Q: The target is an SMI1/KNR4 family protein from Streptomycetaceae: MTGGFEDRHGFPPGTNEVRPADDDDQVAARRLAQVAPASADLVTFYDSIGDVTWADVGNGYFLGPAVDVLQRLQEDGIVDAGTERKVHGLVIGSNGGGLAYVAGPNGAVYRTRTASLDEPELDKVADDLRQFLELLEHSLTRFIADGETGNL

The starting nanobody, numbered sequentially, is: EVQLVESGGGLVQPGGSLRLSCAASGFTFSDYWISWVRQAPGKGLEWVAVINQKGSYTDYVDSVKGRFTISRDNAKKSLYLQMNSLRAEDTAVYYCARDSVKHGFPFGKNLVRGQGTLVTVSS

Folding the sequences together gives this model.
Amino acid sequence: MTGGFEDRHGFPPGTNEVRPADDDDQVAARRLAQVAPASADLVTFYDSIGDVTWADVGNGYFLGPAVDVLQRLQEDGIVDAGTERKVHGLVIGSNGGGLAYVAGPNGAVYRTRTASLDEPELDKVADDLRQFLELLEHSLTRFIADGETGNL
Amino acid sequence: EVQLVESGGGLVQPGGSLRLSCAASGFTFSDYWISWVRQAPGKGLEWVAVINQKGSYTDYVDSVKGRFTISRDNAKKSLYLQMNSLRAEDTAVYYCARDSVKHGFPFGKNLVRGQGTLVTVSS
Repeated sequence: MTGGFEDRHGFPPGTNEVRPADDDDQVAARRLAQVAPASADLVTFYDSIGDVTWADVGNGYFLGPAVDVLQRLQEDGIVDAGTERKVHGLVIGSNGGGLAYVAGPNGAVYRTRTASLDEPELDKVADDLRQFLELLEHSLTRFIADGETGNL
Repeated sequence: EVQLVESGGGLVQPGGSLRLSCAASGFTFSDYWISWVRQAPGKGLEWVAVINQKGSYTDYVDSVKGRFTISRDNAKKSLYLQMNSLRAEDTAVYYCARDSVKHGFPFGKNLVRGQGTLVTVSS
């Protein structure tokens, strides 16, 4: 009957999704604001967005839910990385090359430079979360148009 | 107790192949994305490959793409890494690793991992 809409269009289900926040996500966003150095923009994001999965753009882009951010904070602590400039923040996601995205307390978004898990170097990729999301959207639009994702 | 036990390492010539295995216990293996990570002599820990819960998504660090294949068998609670066309720079201790979260790529050094299995590629 209807279970094959994406099958009829040649795309697997769930490949590129923005899941809206449900009540449990919003509870987690509120908790994040209480226990972490999360920017107001990050808390507002998780009040509205559950997670982002863009598996078909380049190697993929993934922003995990607030509960995952809290779990990683609880088990691994605040990111405290960088040799020239320390970045203190929260891991919010990754791309498909094994590079993590880190949200700083001032709202800037950083990405790890390499797949190294020891003392990773971090590069700023956006001044705030809204700019980061615009860059991701632009990368998706560019990938659909010509197969390129830019520098995210 | 959460445990991951790696095996299958050894000495191999450049261009050769090895298959690594990882046996998991003490947690719900099928709930987690699982990775292979490695540490070359005198170097830091590097992520190598990841596989999601069902095996429908996999990815690799650029240096091993096309040569390595990650797979899992949830019924056997096992993770595998098929390594082909091995190079000297692949020499490392290989670990299977579970992140603190159920979804995504590993970050940081506080991964659940075993003692590792040594792969030596000698010319």

A: All structures and binding effects here are computed, not measured.

Q: Which way does affinity shift with two binder swaps, Y to W at position 57 and F to Y at position 105?

A: Likely upward, so both enter the parent sequence. In CDR2, W57 loses a hydrogen bond to the target's N59 backbone, but its larger ring reaches F11 and A55 as well as F62. In CDR3, Y105 keeps most of the old packing. This design cannot separate their contributions.

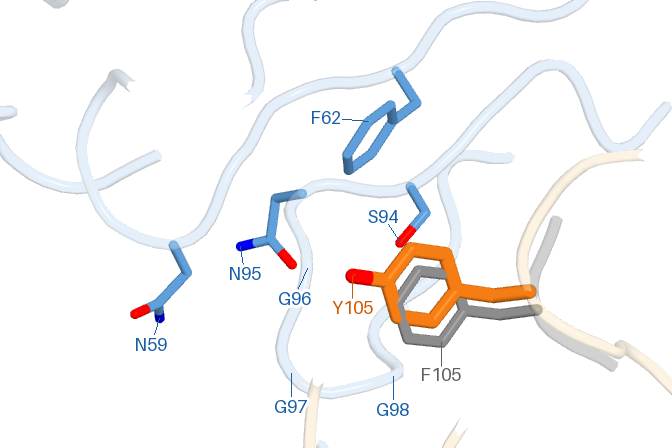
F to Y at position 105 (old side chain gray, new orange), with target residues including F62, S94 and G96 in blue. The close-ups each come from a single predicted structure, whose polar contacts are dashed; some don't hold up in repeat predictions, and the text doesn't count them.

Q: With V to L at position 101 and Y to L at position 105, is binding tighter than the parent's?

A: No, it is predicted to be far weaker, with no reliable pose. The parent's V101 touches target D68, Q71 and R72, while its Y105 lies against target F62, S94, G96 and G98. Leucine may fit either site poorly.

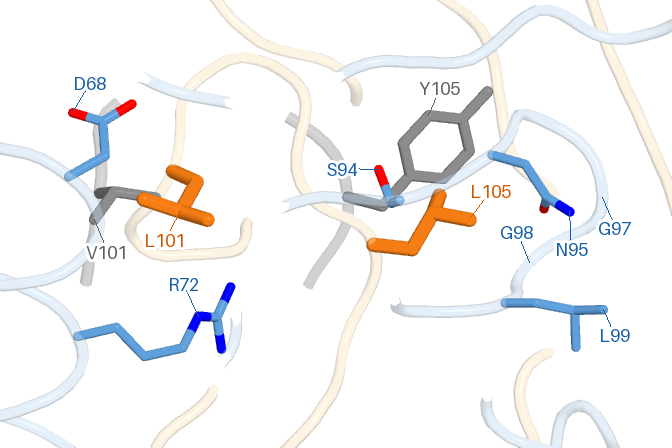
Leucines at positions 101 and 105, with target D68, R72 and S94.

Q: Is K to N at position 109 tolerated?

A: No, predicted affinity falls. This CDR3 lysine rests against target D118. Asparagine hydrogen-bonds to D118 and the L117 backbone, but binder E46 loses contact with target A115. Removing a positive charge beside aspartate may outweigh the new bonds.

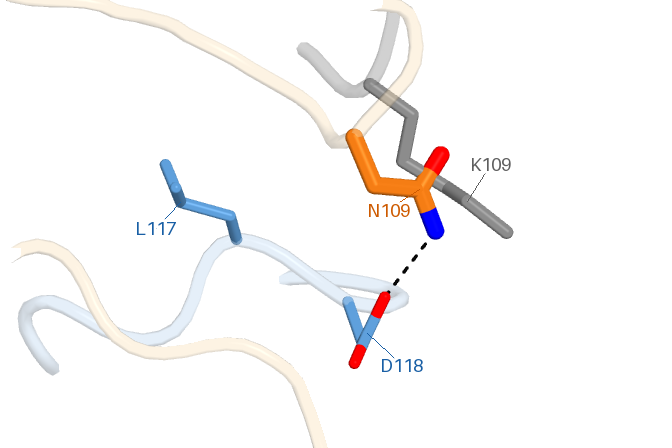
K to N at position 109, with target L117 and D118.

Q: Do S to R at position 56 and Y to T at position 105 help or hurt?

A: They hurt predicted binding badly, leaving the placement uncertain. In CDR2, S56 only grazes target G10 and F11. Arginine may crowd that spot, or threonine may be too small to replace the ring.

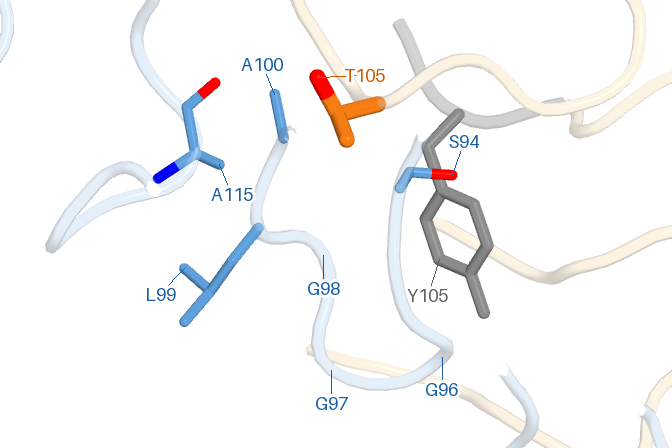
Y to T at position 105, with target S94, G96 and G98.

Q: Does V to Y at position 101 make the binder less effective?

A: No, it is predicted to bind far better, and this becomes the parent sequence. Valine only meets the target helix around D68 and R72. Tyrosine also reaches target G64, V69, V91 and I92, hydrogen-bonding to the G64 and I92 backbones, so it probably fills unused space. Elsewhere, binder Y32 gains a hydrogen bond to target Q71, and binder R98 a salt bridge with target E75.

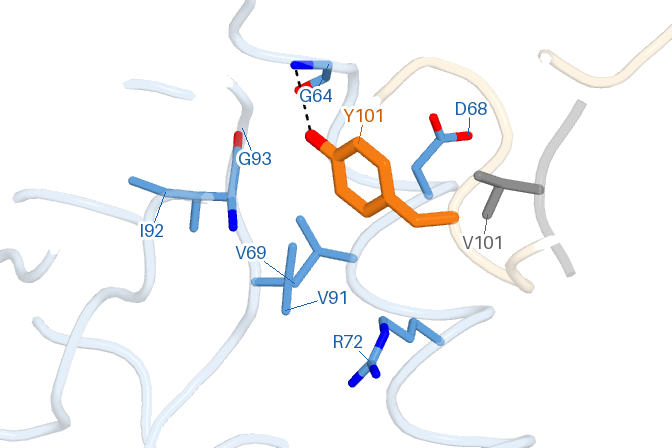
V to Y at position 101, with target G64, V69, V91 and I92.

Q: Where do D to S at position 99 and K to P at position 102 take affinity?

A: Likely sharply downward, and no dependable complex emerges. Both are in CDR3. Serine cannot keep the salt bridge to target R72, and proline lacks the amide hydrogen that may supply the backbone bond to target D68. Either could be responsible.

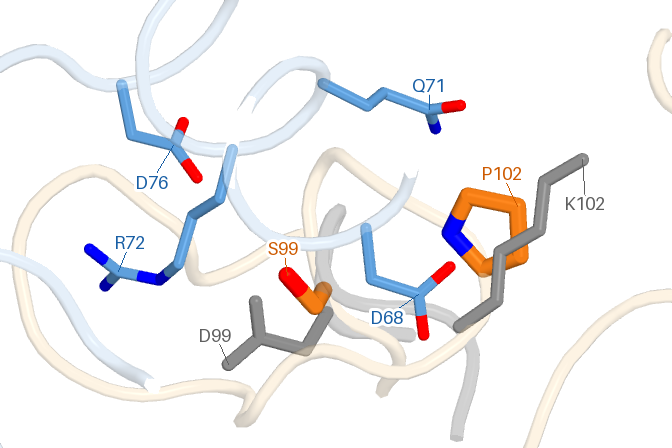
Serine 99 and proline 102 overlaid on the parent's pose, with target D68, R72 and D76.

Q: Does G to Y at position 108 give tighter binding?

A: No, modelled binding is weaker. This CDR3 glycine just brushes target L117, whereas tyrosine contacts A81, L117, E119 and P120. However, backbone hydrogen bonds from binder W47 to target A115 and binder F107 to target R72 disappear, suggesting that the bulk displaces its neighbours.

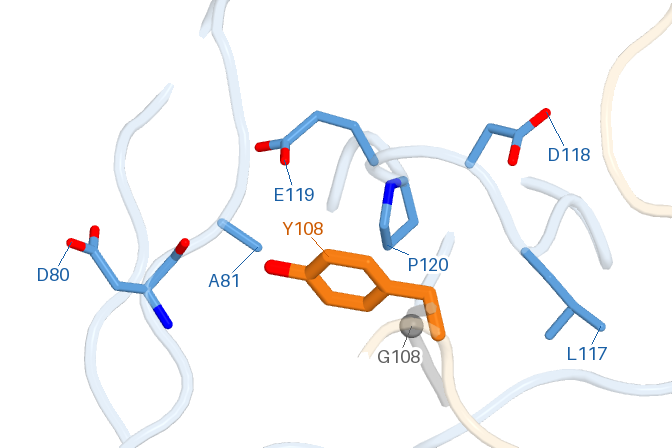
G to Y at position 108, with target A81, L117 and P120.

Q: Is Y to E at position 101 tolerated?

A: No, much of the predicted affinity is lost. Glutamate forms a salt bridge with target R72, but sits near negatively charged D68 and gives up the packing on V69, V91 and I92. One ion pair apparently cannot replace the ring.

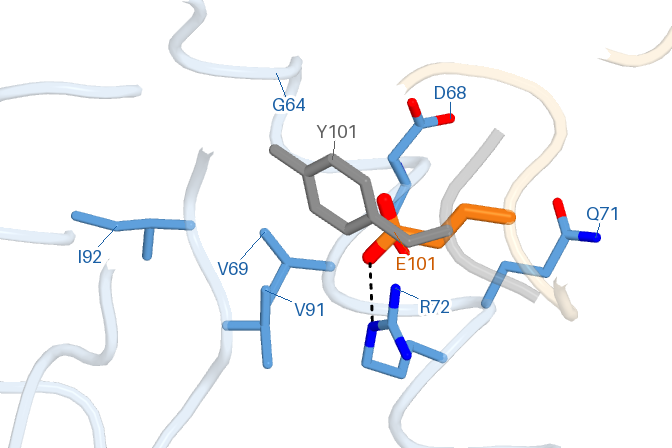
Y to E at position 101, with target D68, R72 and V91.

Q: Do G to E at position 104 and N to M at position 110 help or hurt?

A: They hurt greatly in the prediction, which settles on no clear pose. In the parent's CDR3, G104 skims target S94 and N110 touches target D76. Glutamate may strain the loop, or methionine may suit an acidic neighbour poorly.

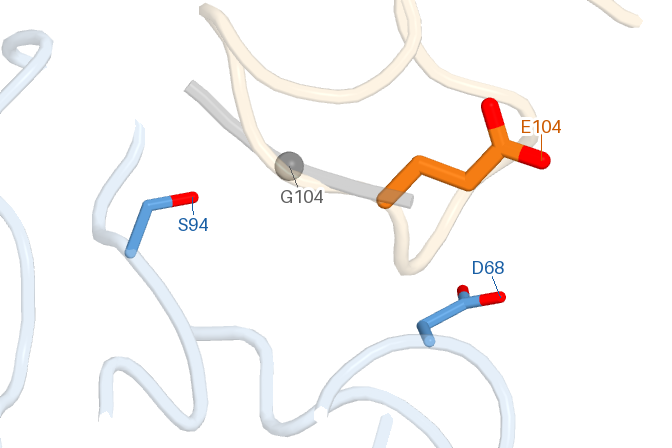
G to E at position 104, with target D68 and S94.

Q: Does P to Y at position 106 make the binder less effective?

A: Yes, expected binding is far poorer, with no trustworthy placement. Proline lies against target L117, and its rigidity may position the neighbouring aromatic residues of CDR3.

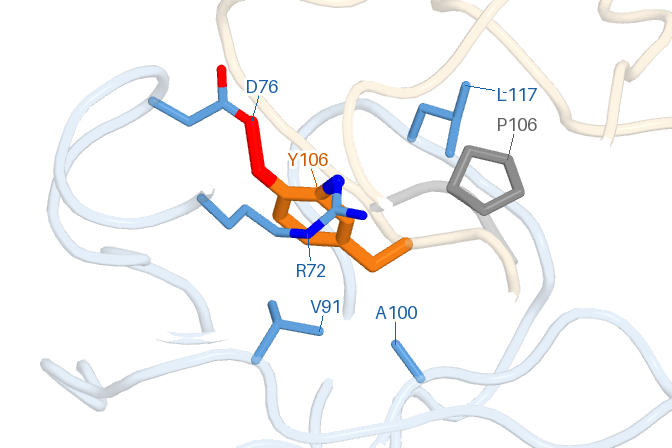
P to Y at position 106, with target R72, V91 and L117.

Q: Which way does R to N at position 98 move affinity?

A: Likely steeply downward, and the binding mode is unresolved. Arginine at the base of CDR3 forms a salt bridge with target E75, which short, neutral asparagine presumably cannot replace.

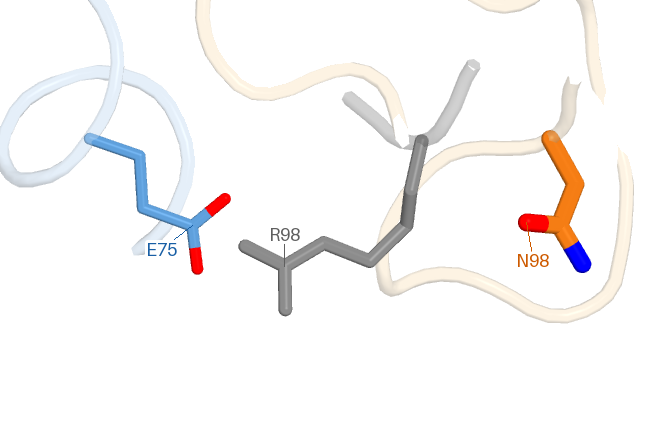
R to N at position 98, with target E75.

Q: Does Y to F at position 105 tighten binding?

A: No, computed binding is far weaker. The ring still meets target S94, G96 and G98, but loses F62 and the backbone hydrogen bond to S94. Binder Y101 and K102 also shed contacts. This isolates the hydroxyl, which may help seat the loop in this parent sequence.

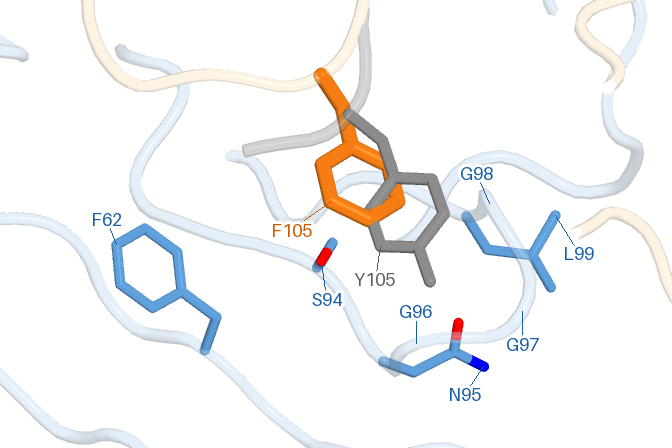
Y to F at position 105, with target F62, S94 and G96.

Q: Are Y to D at position 105 and G to F at position 108 tolerated?

A: No, predicted affinity drops heavily, without a credible pose. Aspartate removes the ring beside target F62, while phenylalanine adds bulk near target L117. Both may contribute.

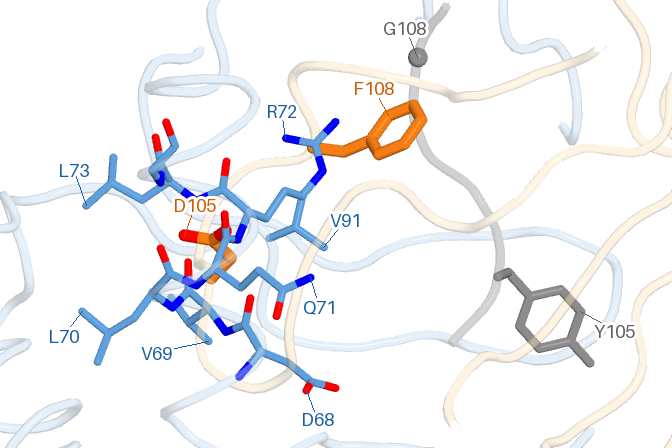
Aspartate 105 and phenylalanine 108 overlaid on the parent's pose, with target D68, R72 and V91.

Q: Do Y to F at position 105 and P to G at position 106 help or hurt?

A: They severely hurt modelled binding, and the complex is ill-defined. Losing the hydroxyl is already costly alone, so any further harm from flexible glycine beside target L117 is unclear.

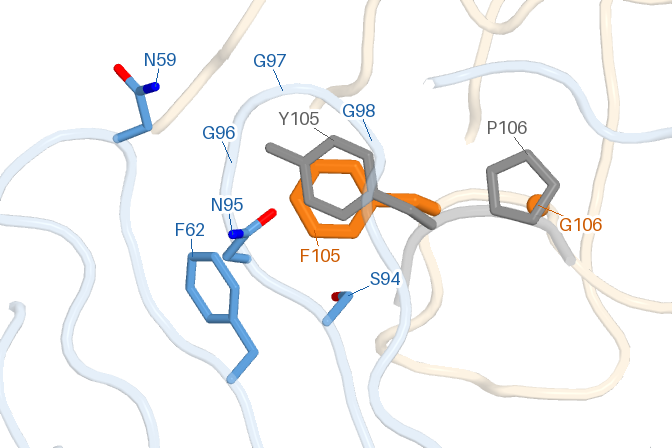
Phenylalanine 105 and glycine 106, with target F62, S94 and G98.

Q: Do H to R at position 103 and G to M at position 108 make the binder less effective?

A: Yes, far less by prediction, with no convincing docked arrangement. In CDR3, H103 touches target P65 and hydrogen-bonds to D68. Arginine may miss that geometry despite its attractive charge, or methionine may crowd the loop.

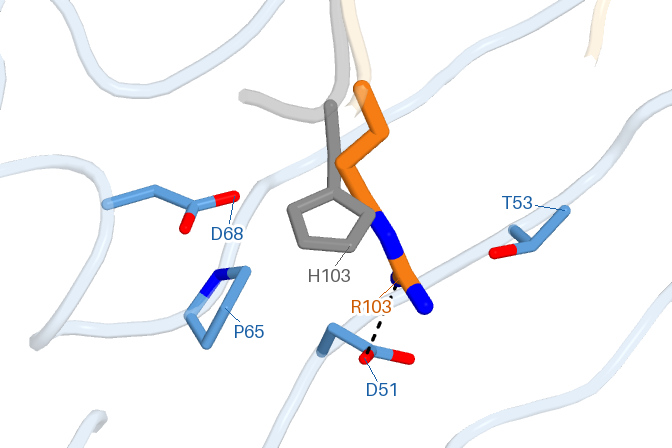
H to R at position 103, with target P65 and D68.

Q: How does Y to F at position 101 shift affinity?

A: It likely stays about the same, so the parent sequence keeps tyrosine. Phenylalanine loses the hydrogen bonds to target G64 and I92, but retains the packing and adds G93. Here the ring seems to matter more than the hydroxyl.

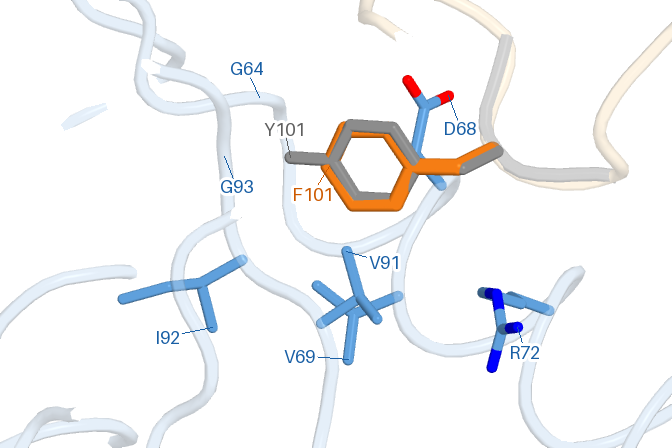
Y to F at position 101, with target G64, I92 and G93.

Q: Does the design with K to F at position 109 bind more tightly?

A: No, predicted binding is much weaker, and its pose is uncertain. In this parent, lysine forms a salt bridge with target D118. As with asparagine, losing the charge is a plausible cause.

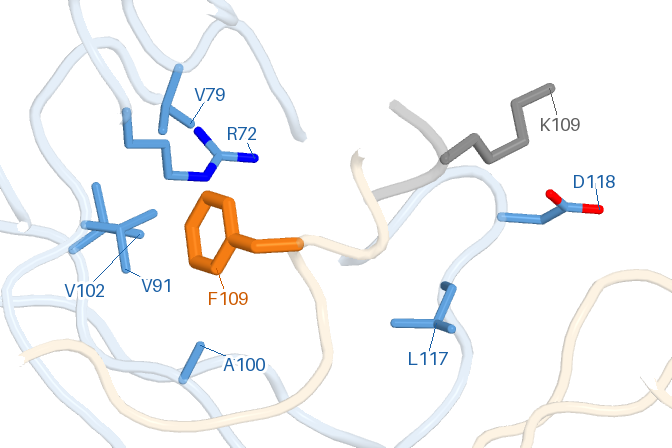
K to F at position 109 overlaid on the parent's pose, with target L117 and D118.

Q: Which design is best overall?

A: The one with Y to W at position 57, V to Y at position 101 and F to Y at position 105, predicted to bind far better than the start: EVQLVESGGGLVQPGGSLRLSCAASGFTFSDYWISWVRQAPGKGLEWVAVINQKGSWTDYVDSVKGRFTISRDNAKKSLYLQMNSLRAEDTAVYYCARDSYKHGYPFGKNLVRGQGTLVTVSS

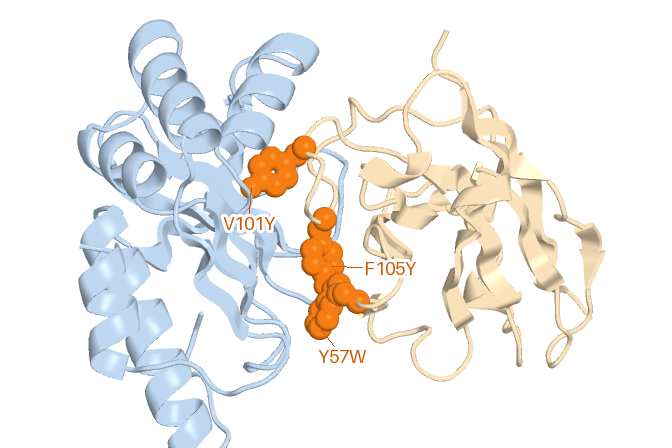
The final complex, target pale blue and binder pale orange, with changed side chains as orange spheres.

Q: What does this target want from a binder?

A: The predictions favor a CDR3 with aromatic rings flanked by matching charges. Position 101 needs tyrosine or phenylalanine against target V69, V91 and I92, while position 105 prefers tyrosine beside target F62 and S94. Binder R98, D99 and K109 pair with target E75, R72 and D118, respectively.

Binder W57 also covers target F62, though its benefit is never isolated. Binder F107 sits against target V79 and V91, and framework L45 and W47 hold the target's A115 to D118 loop, but these three are never varied.

The predictions argue against glutamate at binder position 101, removing the charge at 98 or 109, replacing P106, and adding bulk at G108, where new contacts come at the expense of existing backbone bonds.